Substitutions in a nanobody against a Lentisphaerota acylphosphatase

The target was an acylphosphatase from Lentisphaerota: MKIQYEAYLVKITGRVTGVGFRYCTRDFVGQFSEVRGYVRNVASGEVEVLLQGKKEHLDVILAWLAHGPSYARVDEIKINIIPLSDELGYFKIK

The starting nanobody, numbered sequentially rather than by an antibody scheme, was: QVQLQESGGGLVQPGGSLRLSCAASGTGVSMNRVGWYRQAPGKERELVASIAGRVIFMYAESVEGRFTISRDNVKNTLYLQMNSLKPEDTAMYYCRDFDTGSWGQGTQVTVSS

Predicted starting complex, target first:
């Protein structure tokens, strides 16, 4: 088994602003201490998540993001695979 | 057992468009976790785009904004709309069902002037 690091720029649309999405995302991602990046609101109904870390951890995070917190409704998650960066800090709300 | 058959490849000029199709048949067809890979000569097979469940759409950075993956669950068919094609997109394109691990036979896309 090869350990693979990847970076994803994730755009999430739906009823995902004003429902605690960013705070729940930070809390969930925090279980993976090595994951770097951020979560932020981009527009009404649009959240951006930058994730960098081990692919196996990112897969778990994406599965969770597909449902989100109970008051959210996730309509679409678009993921662009991006280059790894040494400039990212620990996962935070922006 | 899932059988996947790609079609829609061909020769096209830079800037052109192609639409690939992948028809799935057989027992246990769900099209729940599916995607497109490509392999250029001498290169490793790479993920181009994928769909997981109803809402997760993933794209390689190199095709973002130019390619669109879609799925018709009634017809059990996966699509890849490829616009603004570049010579670098030349490859054999493969459909994959991630739940079964099945691959299609591939369809060749060649972008050249």
């Amino acid at each position: 088994m090869k350990i693979q690091y990847e970076a994803y720029l994730v755009k999430i649309t739906g009823r995902v602003t004003g429902v605690g999405f960013r705070y729940c995302t930070r809390d969930f991602v925090g279980q993976f201490s090595e994951v770097r990046g951020y979560v932020r609101n981009v527009a009404s109904g649009e959240v951006e998540v930058l994730l960098q870390g081990k692919k196996e951890h990112l897969d778990v995070i994406l599965a969770w993001l597909a449902h989100g917190p109970s008051y959210a409704r996730v309509d679409e998650i678009k993921i662009n695979i991006i280059p790894l960066s040494d400039e990212l800090g620990y996962f935070k709300i922006k | 057992q899932v059988q996947l058959q790609e079609s829609g490849g061909g020769l096209v000029q830079p800037g052109g468009s192609l639409r690939l199709s992948c028809a799935a048949s057989g027992t246990g067809v769900s099209m729940n976790r599916v995607g497109w890979y490509r392999q250029a000569p001498g290169k490793e097979r790479e993920l181009v785009a994928s769909i997981a469940g109803r809402v997760i759409f993933m794209y390689a950075e190199s095709v973002e904004g130019r390619f669109t993956i879609s799925r018709d669950n009634v017809k059990n068919t996966l699509y890849l709309q490829m616009n603004s094609l570049k010579p670098e997109d030349t490859a054999m394109y493969y459909c994959r069902d991630f739940d079964t691990g099945s691959w299609g036979q591939g369809t060749q896309v060649t972008v050249s002037s």

All structures and binding effects described here were computed, and only experiments could confirm them.

As a variant of the starting nanobody, the I56M design was predicted to be a weaker binder. Ile56, in the binder's CDR2 loop, had rested against target Leu62, Ala66 and Ile77. With the more flexible methionine, the complex could not be modelled reliably, so the cause was unclear. Ile56 stayed.

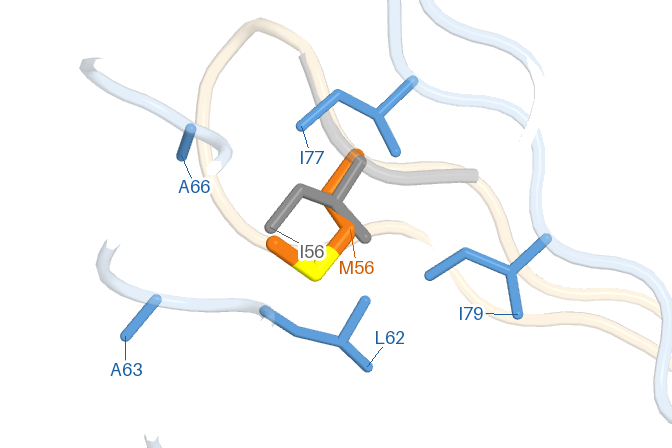
I56M near target Leu62, Ala66 and Ile77, with the old side chain gray, the new one orange and target residues blue. Only one of the repeated predictions is pictured each time, with dashes for its possible hydrogen bonds; the text counts only contacts that most of the models share.

Introducing I56F lowered predicted binding sharply. No dependable binding geometry emerged, but a rigid phenyl ring may have been too bulky for the space between the target's helix, carrying Leu62 and Ala66, and its strand at Ile77. The starting sequence remained the best design so far.

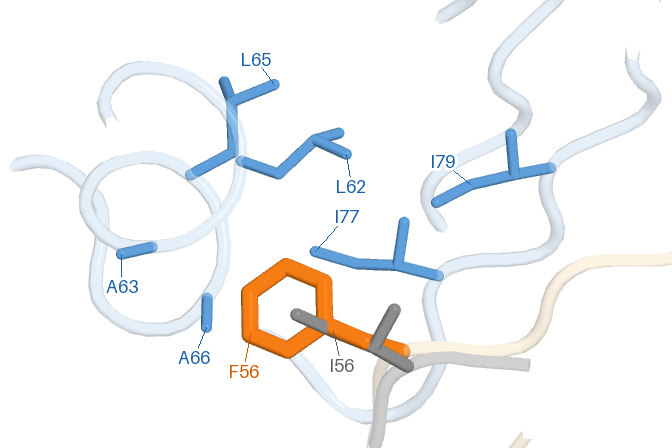
I56F laid onto the earlier design's pose, near target Leu62, Ala66 and Ile77.

The next design combined F57Y and Y59F in CDR2, and its computed affinity was raised. Before and after, binder residue 57 lay against target Glu76 and made backbone hydrogen bonds with Ile77 and Ile79, while binder residue 59 lay against target Lys78 and bonded to the backbone of Ile79 and Ile81. In effect, a hydroxyl moved from one ring to the other. The unchanged contacts did not explain the gain, and this design could not separate the two substitutions. Both were carried forward.

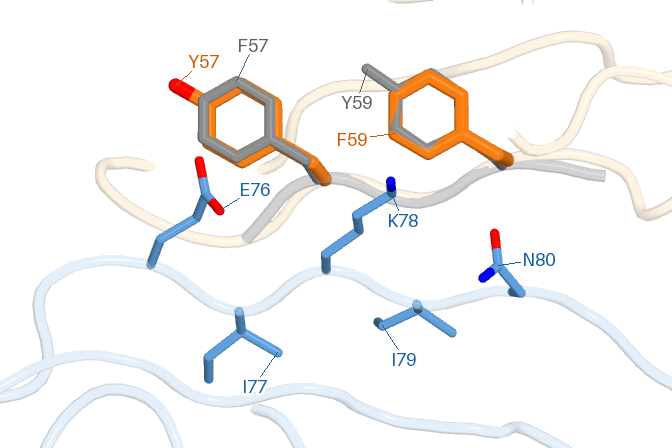
F57Y and Y59F beside the target strand from Glu76 to Asn80.

V55I, also in CDR2, helped predicted binding. Binder Val55 had touched target Ala66, Asp75, Glu76 and Ile77. Isoleucine kept Ala66, Asp75 and the backbone hydrogen bond with Ile77, and packed against Val74 in place of Glu76 and Ile77. Binder Arg54 lost a hydrogen bond to the backbone of target Val74, so a better fit of the larger nonpolar side chain may have outweighed that loss. Ile55 was kept.

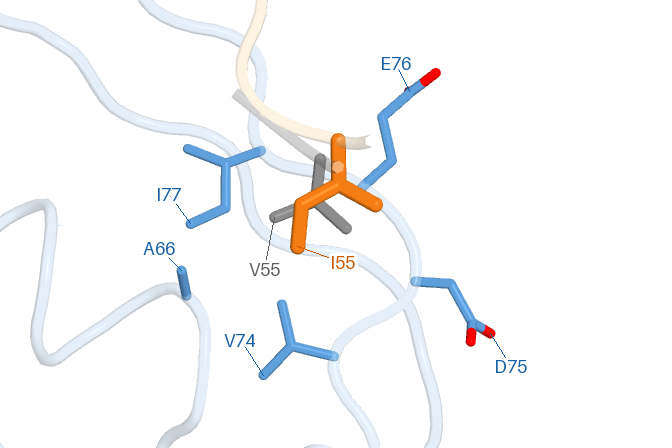
V55I with target Ala66 and Val74 through Ile77.

With Y57L, modelled binding weakened greatly. The ring of binder Tyr57 had lain against target Glu76, and the leucine design could not be placed with confidence. A branched aliphatic side chain may be a poor replacement for a flat ring with a polar tip. Tyr57 stayed.

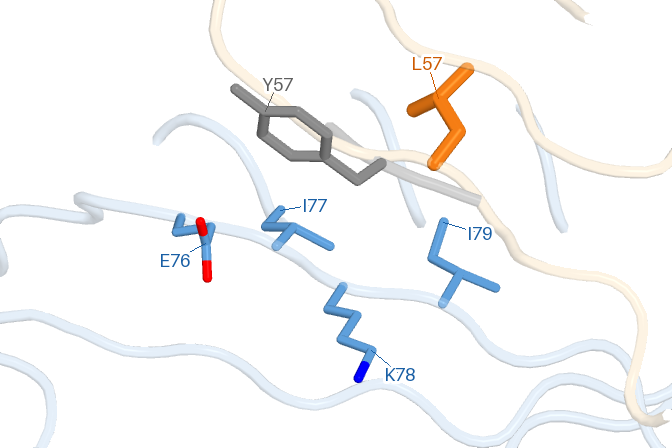
Y57L laid onto the earlier design's pose, beside target Glu76 through Ile79.

Set against the best design so far, the Y57F design was predicted to be far inferior. It removed only the hydroxyl of binder Tyr57, yet gave no reliable pose. This suggested that the hydroxyl mattered, perhaps by suiting the polar surroundings of target Glu76, although no hydrogen bond from it had been identified. Tyrosine was retained.

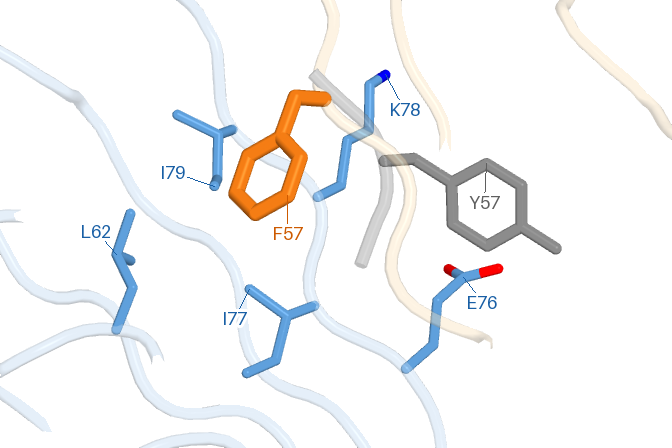
Y57F laid onto the earlier design's pose, with target Leu62 and Glu76 through Ile79.

As a variant of the best design so far, I56L was computed to be a much weaker binder. In this background, binder Ile56 touched only target Ile77, whereas leucine reached Ile79 as well. The contacts therefore did not account for the loss, a reminder that touching more of a target need not mean fitting it better. Leucine was dropped.

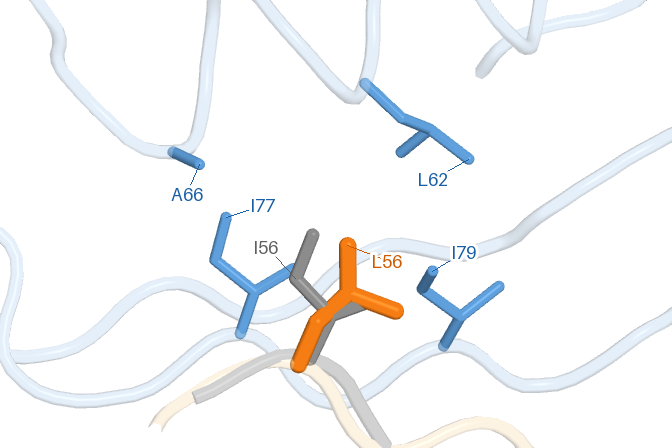
I56L among target Leu62, Ala66, Ile77 and Ile79.

Introducing I55R greatly lowered expected binding. Arginine kept the contact with target Asp75 and the backbone bond with Ile77, but replaced isoleucine's packing against Ala66 and Val74 with hydrogen bonds to their backbones. Binder Glu64 also gained a salt bridge with target Lys78. These polar gains apparently could not repay the lost nonpolar packing and the cost of stripping water from a charged group. Ile55 remained.

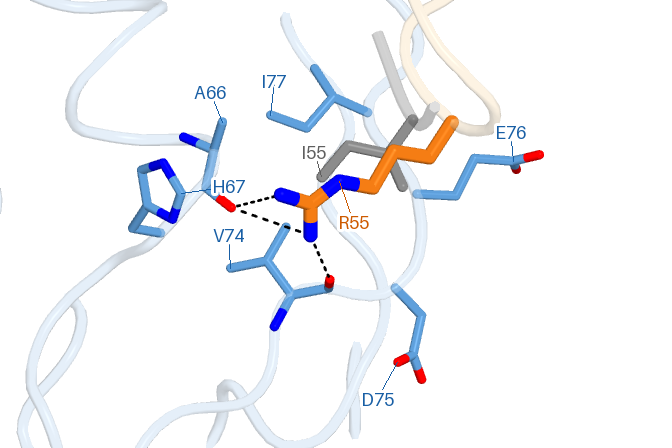
I55R near target Ala66, Val74, Asp75 and Ile77.

For F59W, predicted affinity fell far below that of the best design so far. Binder Phe59 had rested against target Lys78, with backbone bonds to Ile79 and Ile81. Tryptophan yielded no trustworthy model of the complex; its larger ring system may not have fitted alongside the paired backbones. Phe59 was kept.

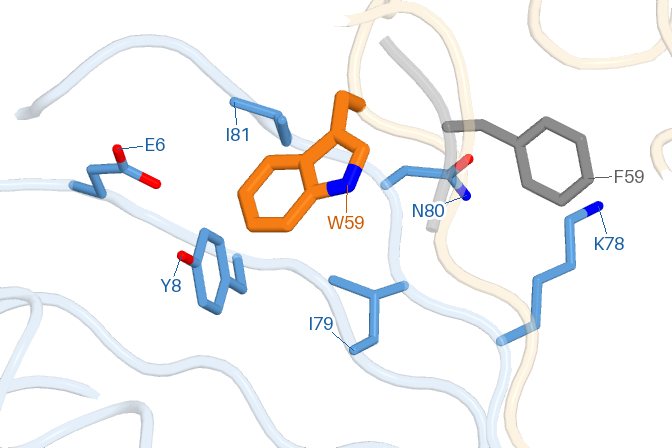
F59W laid onto the earlier design's pose, near target Tyr8 and Lys78 through Ile81.

M58L, in CDR2, hurt predicted binding badly. Binder Met58 had nestled against target Tyr8, Ile79 and Ile81, while the leucine design had no well-defined placement. Both residues are hydrophobic, so this patch may depend on the reach and flexibility of methionine's unbranched chain. The substitution was discarded.

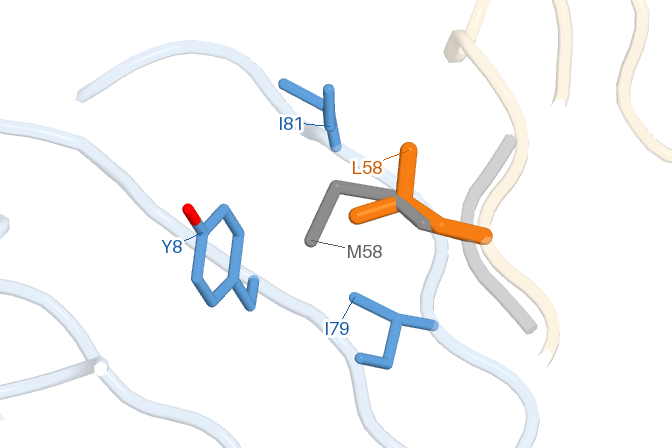
M58L with target Tyr8, Ile79 and Ile81.

With M58R, computed binding weakened markedly. Arginine still touched target Ile79 and Ile81 but lost methionine's contact with Tyr8. A long, flexible chain was evidently not enough, probably because its charged end suited this largely nonpolar patch poorly. The binder kept Met58.

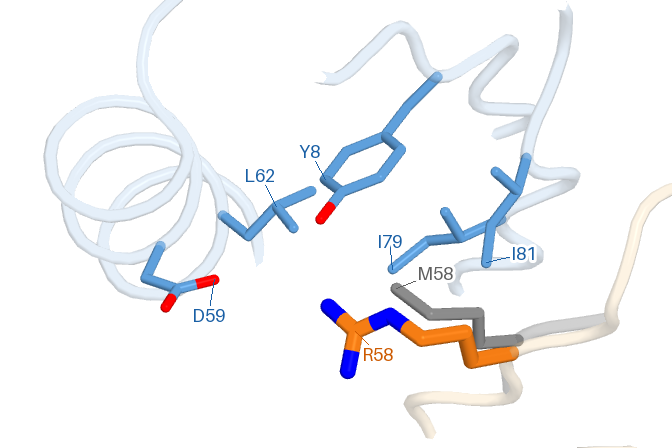
M58R near target Tyr8, Asp59, Ile79 and Ile81.

I56M was next set against the best design so far, which now carried Ile55, Tyr57 and Phe59, and its predicted binding was superior. Where binder Ile56 touched only target Ile77, methionine spanned Leu62, Ile77 and Ile79, plausibly bridging helix and strand in a way leucine had not. A salt bridge also formed between binder Glu64 and target Lys78. The same substitution had fared worse in the starting nanobody, so its value appeared to depend on its neighbors. Met56 was carried forward.

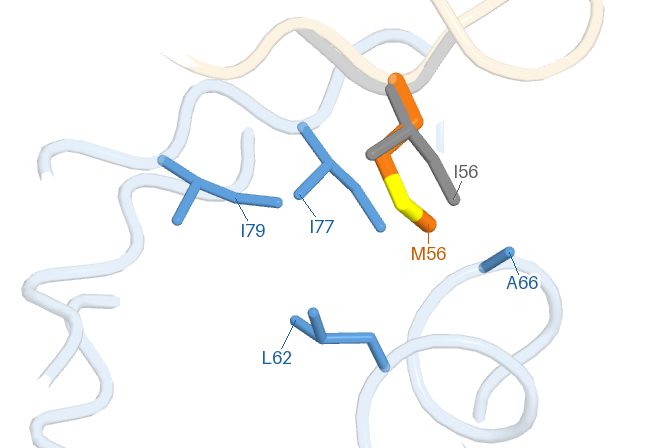
I56M among target Leu62, Ala66, Ile77 and Ile79.

As a variant of that design, Y57E with F59Y was predicted to be a far weaker binder. Binder Tyr57 and Phe59 had lain against target Glu76 and Lys78, respectively, and the new design gave no convincing pose. Glutamate removed a ring and may have been repelled by target Glu76, but the effects of the two substitutions could not be separated. Neither was kept.

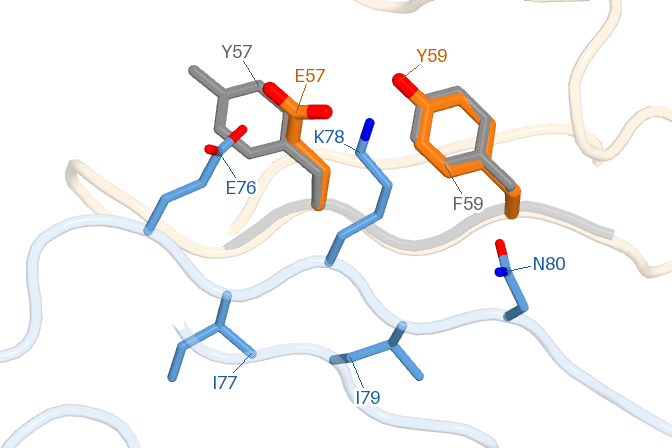
Y57E and F59Y beside target Glu76 through Asn80.

Introducing M56R lowered modelled binding steeply. No reliable complex was obtained, but the hydrophobic target residues around binder Met56, namely Leu62, Ile77 and Ile79, would probably offer little to stabilize a charge. Methionine stayed.

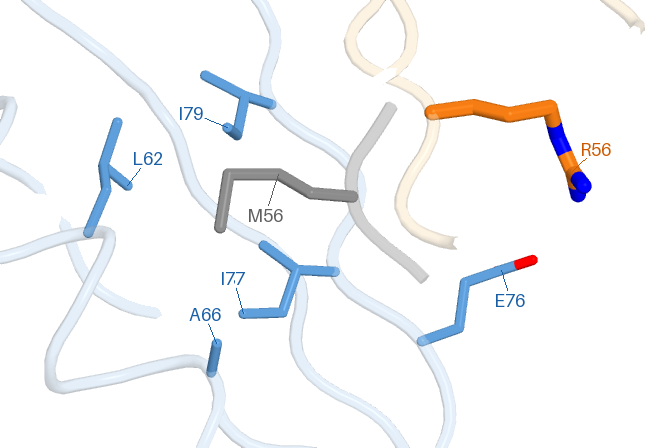
M56R laid onto the earlier design's pose, near target Leu62, Ile77 and Ile79.

Another design paired I55H with M56F, and its expected affinity was greatly lowered. Binder Ile55 had touched target Ala66, Val74 and Asp75, and binder Met56 had touched target Leu62, Ile77 and Ile79. Their replacements could not be positioned with any certainty. Adjacent rings may have crowded these sites, though neither could be blamed alone, and both were dropped.

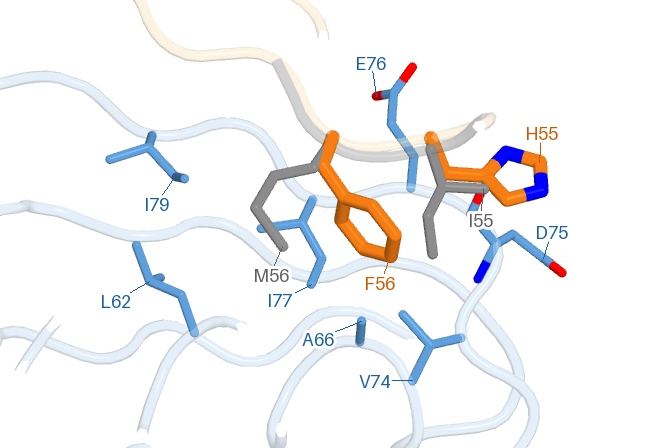
I55H and M56F laid onto the earlier design's pose, near target Leu62, Ala66, Val74 and Ile77.

Y57F together with F59Y, restoring the starting residues at both positions, hurt predicted binding severely. The rings still met target Glu76 and Lys78, and the backbone hydrogen bonds persisted, so the contacts offered no explanation. The result agreed with the earlier preference for binder Tyr57 and Phe59, which were retained.

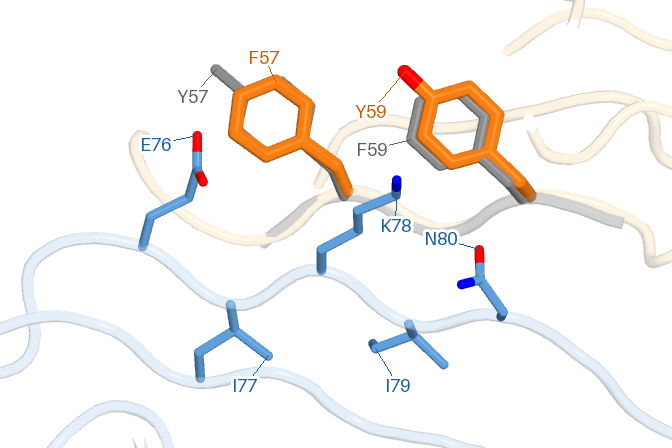
Y57F and F59Y beside target Glu76 through Asn80.

With Y57V, computed binding weakened substantially, and the nanobody's placement became uncertain. Valine generally suits strands, but it may have been too short to cover target Glu76 as binder Tyr57 had, and it lacked the hydroxyl. The best design so far was unchanged.

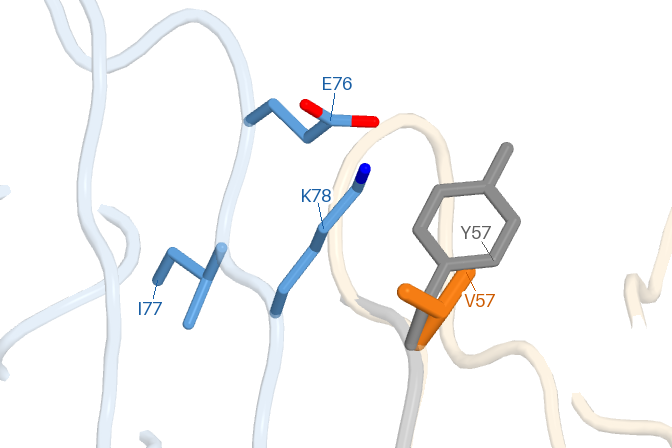
Y57V with target Glu76, Ile77 and Lys78.

The F98D design was set against the best design so far, and its predicted binding was superior. Binder residue 98 lay in CDR3 and made no persistent contact with the target as either phenylalanine or aspartate. The contacts thus did not explain the gain, which may have come indirectly through the nanobody's own conformation. Asp98 was kept.

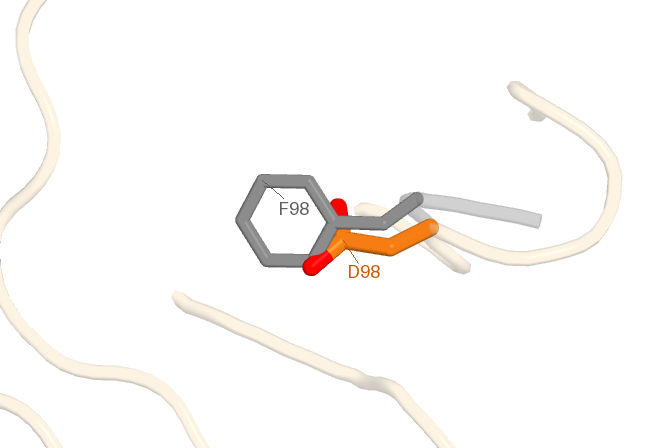
F98D, with no target residue close enough to be drawn.

The best design overall carried V55I, I56M, F57Y, Y59F and F98D. It had a confidently modelled interface and was predicted to bind far better than the starting nanobody. Its sequence was: QVQLQESGGGLVQPGGSLRLSCAASGTGVSMNRVGWYRQAPGKERELVASIAGRIMYMFAESVEGRFTISRDNVKNTLYLQMNSLKPEDTAMYYCRDDDTGSWGQGTQVTVSS

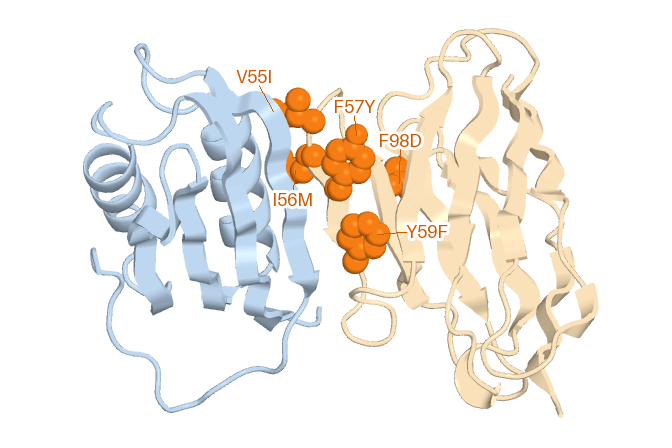
The final complex, with the target pale blue, the binder pale orange and side chains that differ from the start as orange spheres.

The predictions favored a binder whose CDR2 ran alongside the target's strand, with binder residues 55, 57 and 59 making backbone hydrogen bonds to target Ile77, Ile79 and Ile81. Binder framework residues Glu61 and Glu64, which were never varied, extended the interface to target Pro83 and Asn80, respectively.

Along that stretch of the binder, the predictions favored a branched, nonpolar isoleucine at 55, against target Ala66 and Val74. They favored flexible, hydrophobic methionines at 58, against target Tyr8, Ile79 and Ile81, and at 56, against target Leu62, Ile77 and Ile79, though the latter only once its neighbors had changed. The preferred rings were tyrosine at 57, with its hydroxyl, against target Glu76, and phenylalanine at 59, against target Lys78, although phenylalanine was never compared with tyrosine there on its own. Away from the interface, aspartate was preferred to phenylalanine at binder position 98.

The predictions argued against arginine at binder positions 55, 56 and 58, leucine at 56, 57 and 58, phenylalanine at 56, tryptophan at 59 and every tested replacement of Tyr57. Overall, they favored closely fitting, uncharged side chains along the paired strand, even over a charged one that offered extra hydrogen bonds.